# An antibody Fv against Bacillus 3-oxoacyl-ACP synthase

The target was 3-oxoacyl-ACP synthase from Bacillus, possibly a single domain of it: MIQEQTKIPRPILTQDAKERIENKLLISYLGEEEVLLTYYKDGYLYKNYITVADINPLNKTITCTDVVFHNQRMFKFGDVVEVE

The starting heavy and light chains, each numbered sequentially, were: VH: EVQLQESGPSLVKPSQTLSLTCSVTGDSITKGLWSWIRKFPGNKLEYMGYIMRSGRTEYHPSLKSRISITRDTSKNQYYLQLNSVTTEDTATYYCARASEFYWGQGTSVTVSS VL: DIVLTQSPATLSVTPGDSVSLSCRASQSLENLLHWYQQKSHESPRLLIKYTTEQESGIPSRFSGSGSGTDFTLSINSVETEDFGMYFCQQINVDPFTFGGGTKLEIK

Backbone model:
Amino acid sequence: MIQEQTKIPRPILTQDAKERIENKLLISYLGEEEVLLTYYKDGYLYKNYITVADINPLNKTITCTDVVFHNQRMFKFGDVVEVE
Amino acid sequence: EVQLQESGPSLVKPSQTLSLTCSVTGDSITKGLWSWIRKFPGNKLEYMGYIMRSGRTEYHPSLKSRISITRDTSKNQYYLQLNSVTTEDTATYYCARASEFYWGQGTSVTVSS
Amino acid sequence: DIVLTQSPATLSVTPGDSVSLSCRASQSLENLLHWYQQKSHESPRLLIKYTTEQESGIPSRFSGSGSGTDFTLSINSVETEDFGMYFCQQINVDPFTFGGGTKLEIK
């Protein structure tokens, strides 16, 4: 079965969702806990298992370590849609 | 230096469960992420899934209904179970720690009557 | 899932030739792509990580380039030990899929 890949608009998050996300990112940062990060980029949603290595409130970014390949990746707070 | 070694049957009948063991030496399996990867005839590779440090697992969507990856930290081993196999599951199976590019030597499994 | 399409499927060359192997992705990977070599009866060997970073101990004749959806592995002056299978793998998102491979064989 072939599915078409269609770009979606940036999801709009409630304030409660934003606060839940922030709390889960902080818990991962403090506890080195693996979480599934969902983020928006260029019309698509992506998912990766990560641990939060650093939180930069000035730049509004997080630095994450990929749990599979251990490379570090940077994400903007505004691009994060869900943390599980 | 981490070493991985696959073991298990080389022949499995259709509809049975394929069970493989990966024995790890050189480091504890509680320290990192441990994967199963297979190579089909025709040289196609599939990343089947992995078990994380926390014990949480992630599986390729096409396998999710019939795959299980587990571990026994006291034996420093982790395992693959693949239920309800067909001839399409014939492949060389590798255990791996992908982040440091450690792969086992692979074990050939044929699914045949 | 992100699909990686490698071309050509088979590449027949004479030692000394220079070749390019293509890997195209169904979605942008940025630079999150690895290249592997697998010779008969061996486990895959990492050649290039993150599109361009040559792994330690890999001959300088191997190089990688590209970004986004188009990636290339180049081999300058193929040697007899280079014949075998070459795979790309995307490491952007789960599942971390592989391309179908390019077989490099002697002409």

All structures and binding outcomes here were computed, and none came from an experiment.

## Light CDR3

For the starting binder, light Asp94Thr was predicted to hinder binding. Asp94 had only grazed target Lys47 and Tyr49, and the variant could not be placed on the target with confidence. Such faint contacts did not explain the loss, and Asp94 stayed.

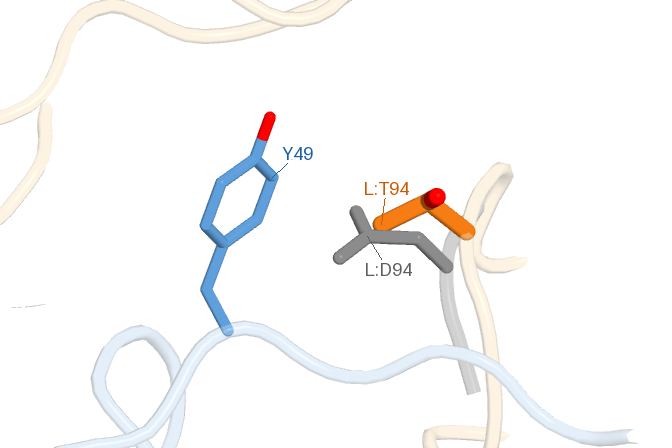
Light Asp94Thr is shown with target Tyr49, with the old side chain gray, the new one orange and the target blue. The close-ups each come from a single predicted structure, whose polar contacts are dashed; the text goes by what most predictions agree on, which may be fewer bonds.

With light Asn92Glu, predicted binding went up sharply. Asn92 had hydrogen-bonded to target Arg73 through its side chain, and to target Asn48 and Arg73 through its backbone. Glu92 kept the backbone bonds and formed a salt bridge with target Lys41. Heavy Ser99 also gained a backbone bond to target Val68, while heavy Arg56 and Glu58 each lost a hydrogen bond. A longer, negatively charged side chain probably suited this basic patch, and the variant became the baseline.

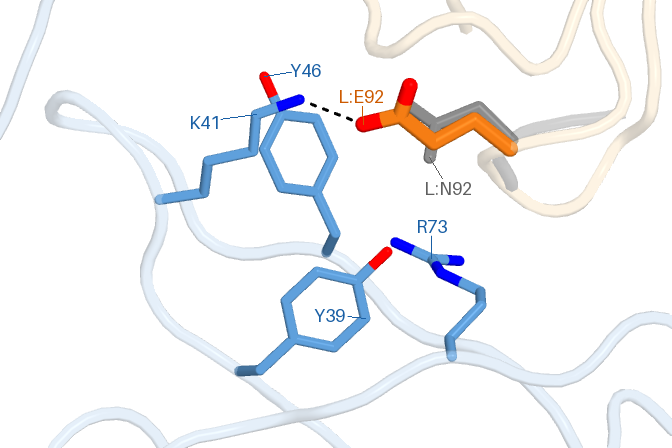
Light Asn92Glu is shown with target Tyr39, Lys41, Tyr46 and Arg73.

When light Glu92Gln was introduced, modelled binding weakened greatly. Gln92 hydrogen-bonded to target Tyr39 and lay against target Tyr46, but lost the Lys41 salt bridge and the backbone bond to Arg73. A new salt bridge from light Glu30 to target Arg73 did not compensate. Because glutamine is nearly the same shape as glutamate but neutral, the comparison pointed to charge as the important property. Glu92 was retained.

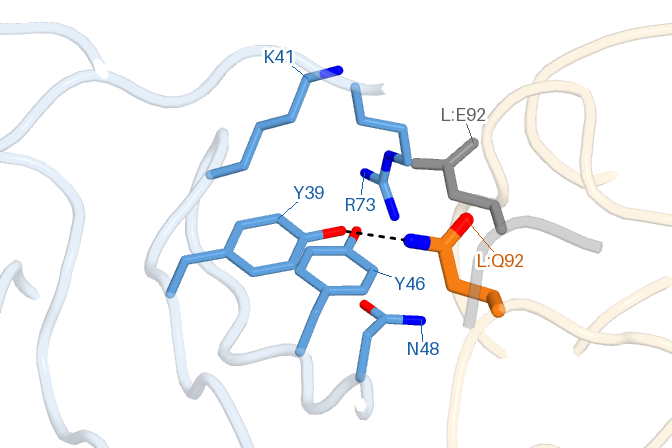
Light Glu92Gln is shown with target Tyr39, Lys41, Tyr46, Asn48 and Arg73.

## The heavy-chain loops

Predicted affinity for heavy Arg53Glu was severely compromised. Arg53, in CDR2, had bonded through its backbone to target Glu34, whereas the variant had no reliable pose. Placing a carboxylate near target Glu32 and Glu34 may have caused repulsion, although there was no trustworthy structure to check this against. The baseline kept its arginine.

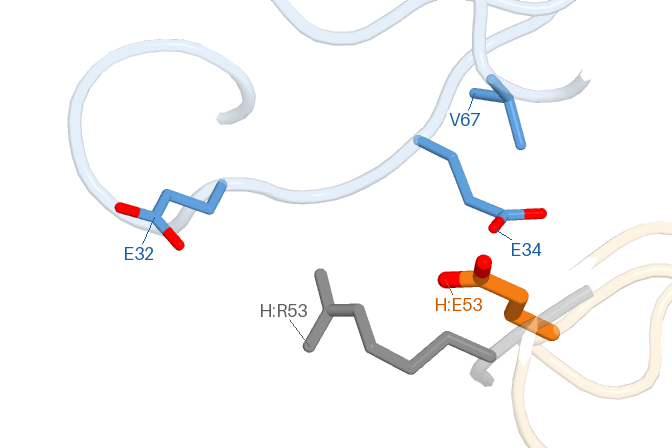
Heavy Arg53Glu is shown with target Glu32, Glu34 and Val67.

For this binder, heavy Leu33Asn helped predicted binding. Both the old and the new CDR1 side chain rested against target Val67 and Val68, so the contacts offered no clear explanation. The somewhat smaller asparagine may have fitted more easily beside the two valines. It was carried forward.

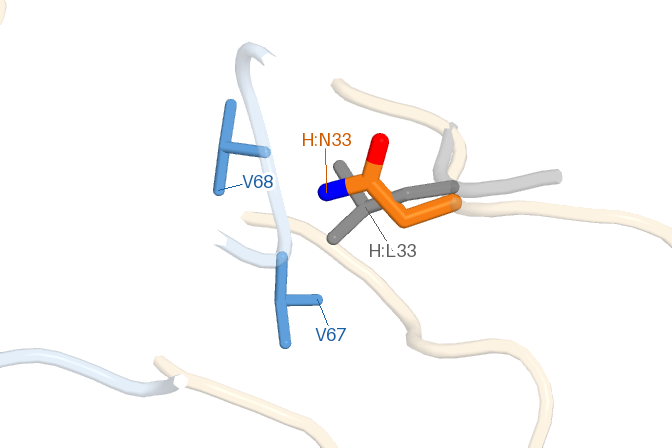
Heavy Leu33Asn is shown with target Val67 and Val68.

Making heavy Ala98Pro raised computed binding. Ala98, in CDR3, had touched target Phe69, and Pro98 reached both Phe69 and Val68. Heavy Asn33 now hydrogen-bonded to the backbone of target Val67, while heavy Ser99 lost a hydrogen bond to target His70. Proline adds nonpolar surface and restricts the backbone, and either could have helped against this hydrophobic loop. The change joined the baseline.

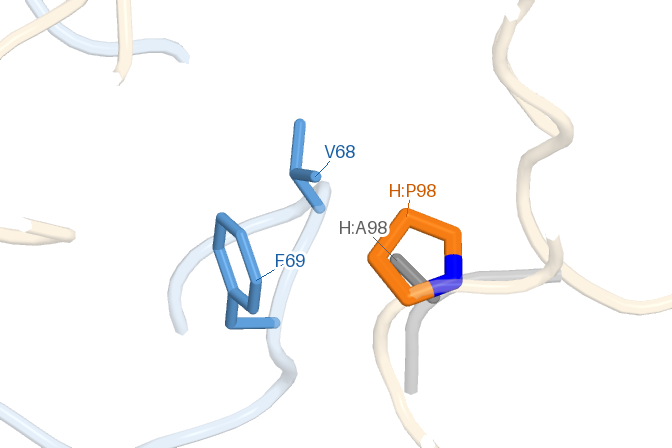
Heavy Ala98Pro is shown with target Val68 and Phe69.

## Light CDR3 and CDR1

Once light Val93Ser was introduced, binding was predicted to improve. Serine preserved the valine's contact with target Tyr46 and added a hydrogen bond to the backbone of target Lys47. Light Asp1 and Gln27 gained contacts with target Gln5, and light Ile2 met Tyr46, though light Gln27 and Glu92 each gave up a hydrogen bond. A small hydroxyl-bearing side chain seemed well matched to the backbone of this target strand, and Ser93 was adopted.

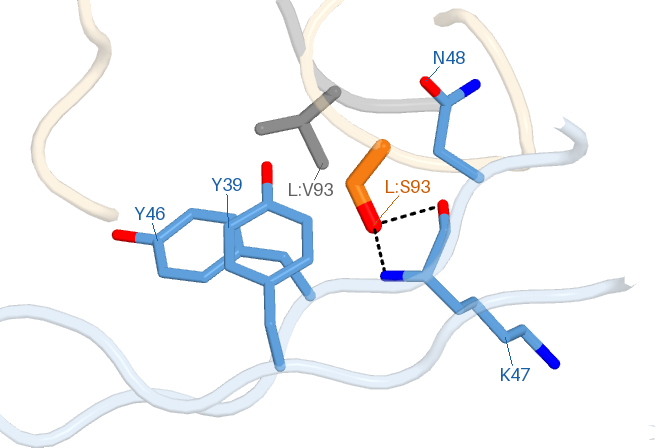
Light Val93Ser is shown with target Tyr39, Tyr46, Lys47 and Asn48.

Modelled affinity for light Leu29Lys was much lower. Leu29 had only brushed target Lys41, and Lys29 made no lasting contact with the target. The salt bridge from light Glu92 to Lys41 disappeared, as did hydrogen bonds from heavy Arg56 to target Tyr49 and from light Asp1 to target Gln5. This CDR1 position commonly points inward to support its loop, so lysine may have disturbed the loop or brought unwelcome positive charge near Lys41. Leu29 remained.

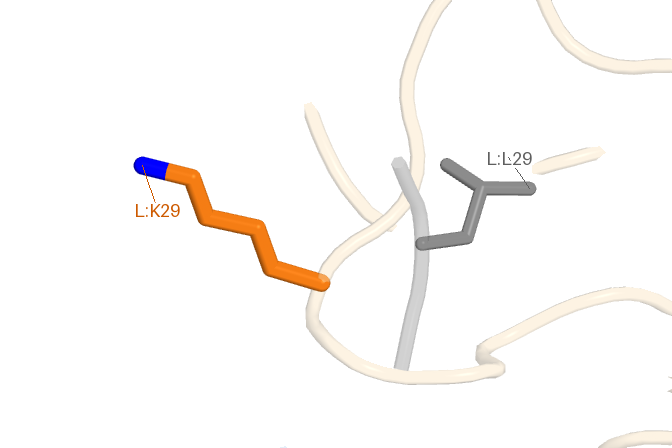
Light Leu29Lys is shown with the old binder laid onto the new pose and no target residue close enough to draw.

## Heavy CDR1

In this binder, heavy Asn33Phe hindered predicted binding. Asn33 had bonded to the backbone of target Val67 and pressed against Val68. Phe33 lost the bond and lay against target Val67 and His70 instead. New contacts appeared elsewhere, but light Glu92 lost its backbone bond to target Arg73. The ring was probably too bulky for the site, and the baseline stood.

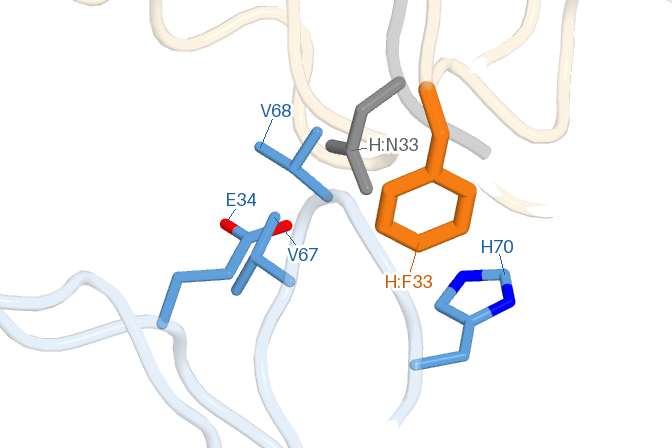
Heavy Asn33Phe is shown with target Glu34, Val67, Val68 and His70.

With heavy Asn33Val, computed binding stayed about level. Valine contacted target Val67 and Val68 without the hydrogen bond, and heavy Glu58 replaced heavy Arg56 in bonding to target Tyr49. The asparagine's bond therefore looked dispensable. Size fitted the series better than polarity did, since Asn had outperformed Leu and Phe while the compact Val matched it. Asn33 was kept.

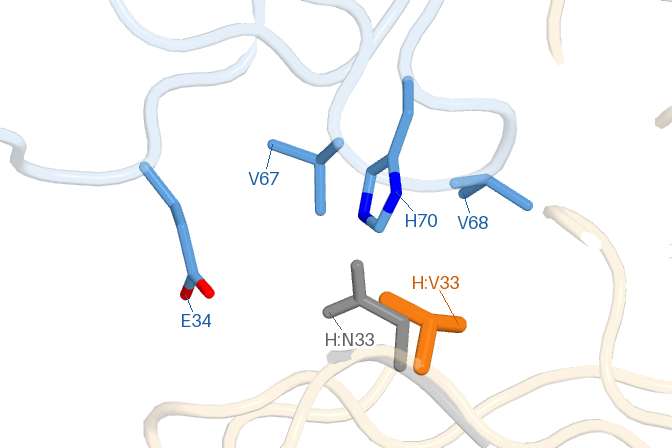
Heavy Asn33Val is shown with target Glu34, Val67, Val68 and His70.

## Light CDR2

When light Tyr50Leu was introduced, predicted binding remained about the same. Tyr50 had leaned on target Asn71, while Leu50 found no steady partner. Light Gln89 gained contact with target Phe69 as heavy Ser99 lost it. The tyrosine's contact apparently contributed little, and the baseline was unchanged.

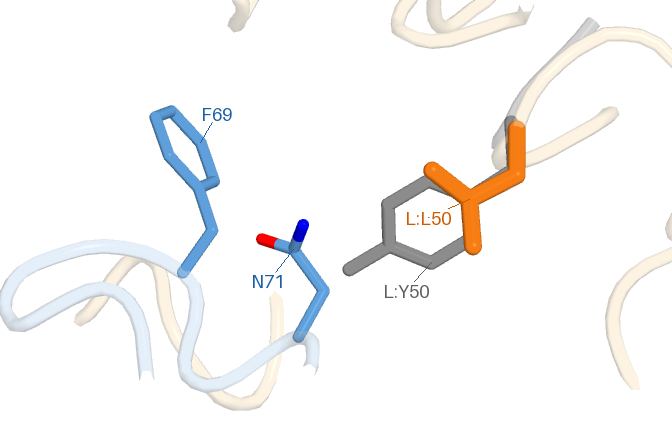
Light Tyr50Leu is shown with target Phe69 and Asn71.

Expected affinity for light Tyr50Pro was essentially unaltered. Proline only skimmed target Asn71, which light Leu32 now contacted, and heavy Arg53 gained a salt bridge to target Glu32. With three quite different side chains performing alike, position 50 appeared permissive. The baseline retained Tyr50.

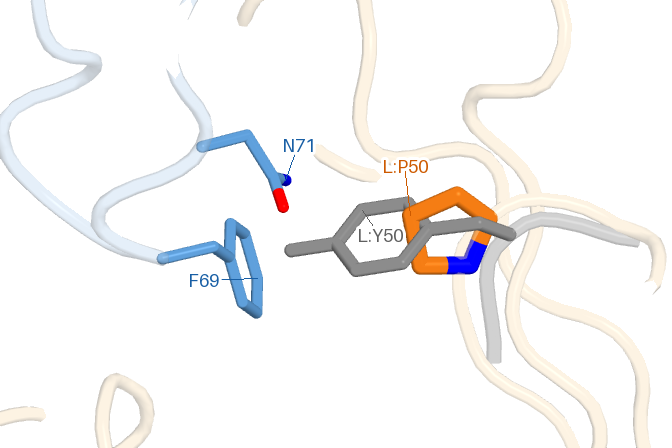
Light Tyr50Pro is shown with target Phe69 and Asn71.

## Light CDR3 and heavy CDR2

For the current baseline, light Asp94Thr was predicted to be binding-neutral. Asp94 by now shared a backbone-to-backbone hydrogen bond with target Lys47. Thr94 kept it and added a side-chain bond to the same backbone, while heavy Arg53, heavy Arg56 and light Asp1 each lost a hydrogen bond. The same change had hurt the starting design, so its effect depended on context, perhaps because the loop was now better anchored. It was not adopted.

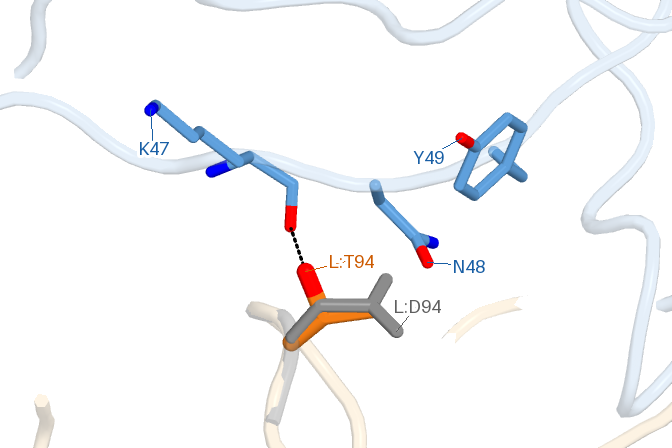
Light Asp94Thr is shown with target Lys47, Asn48 and Tyr49.

Making light Ser93Lys sent modelled binding down steeply. Lysine still touched target Tyr46, but bonded to the backbone of target Leu45 in place of Lys47. Light Ile2 and Gln27 both lost their packing against Tyr46. The long, positive side chain may have crowded these neighbours and been poorly suited to a region containing target Lys41 and Lys47. Ser93 stayed.

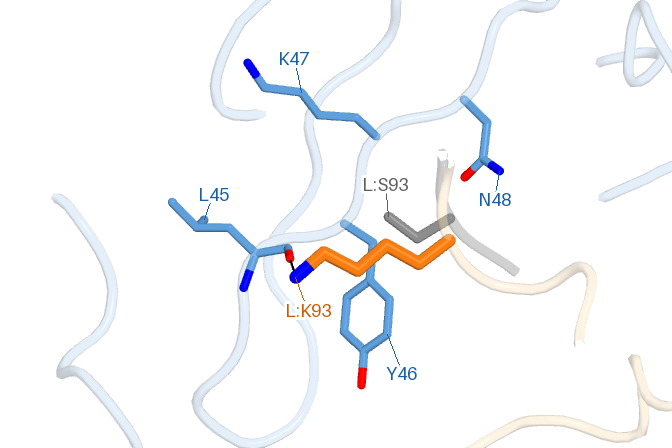
Light Ser93Lys is shown with target Leu45, Tyr46, Lys47 and Asn48.

After heavy Thr57Leu was introduced, predicted binding hardly moved. Both side chains made only glancing contact with target Tyr49, and the loss of heavy Arg56's hydrogen bond to that tyrosine had no evident cost. The position seemed peripheral, and Thr57 was kept.

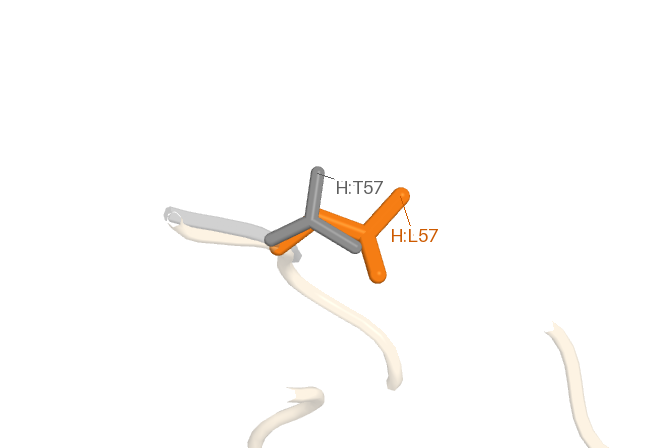
Heavy Thr57Leu is shown with no target residue close enough to draw.

## The complex and the target's preferences

The best design combined heavy Leu33Asn and Ala98Pro with light Asn92Glu and Val93Ser. It was predicted to bind far better than the start, with a confidently modelled interface.

Its sequences were: VH: EVQLQESGPSLVKPSQTLSLTCSVTGDSITKGNWSWIRKFPGNKLEYMGYIMRSGRTEYHPSLKSRISITRDTSKNQYYLQLNSVTTEDTATYYCARPSEFYWGQGTSVTVSS VL: DIVLTQSPATLSVTPGDSVSLSCRASQSLENLLHWYQQKSHESPRLLIKYTTEQESGIPSRFSGSGSGTDFTLSINSVETEDFGMYFCQQIESDPFTFGGGTKLEIK

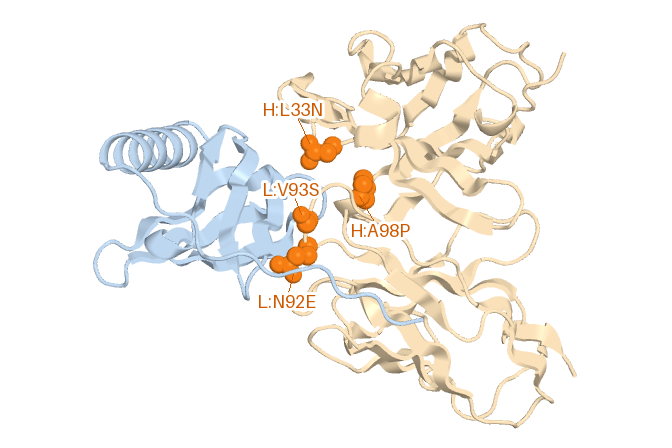
The whole final complex is shown with the target pale blue, the binder pale orange and the side chains that differ from the start as orange spheres.

The predictions most clearly favored negative charge at light 92, where glutamate ended up bridging target Lys41 and Arg73, with light Glu30 also pairing with Lys41. Beside it, they favored a small hydrogen-bonding side chain at light 93, against target Tyr46 and the Lys47 backbone.

Around target Val67, Val68 and Phe69, they favored a compact residue at heavy 33, Asn or Val, and proline at heavy 98. Heavy Tyr50 and Phe101 and light Ile91 and Phe96 supplied further nonpolar contact there, though they were never varied. Heavy CDR2 covered target Glu34 and Tyr49, and arginine was preferred to glutamate at heavy 53.

Light 50 and heavy 57 tolerated the changes tried, while light 94 accepted threonine only in the later baseline. The predictions argued against neutralizing light Glu92, placing lysine at light 29 or 93, making heavy 53 acidic, or putting a bulky ring at heavy 33.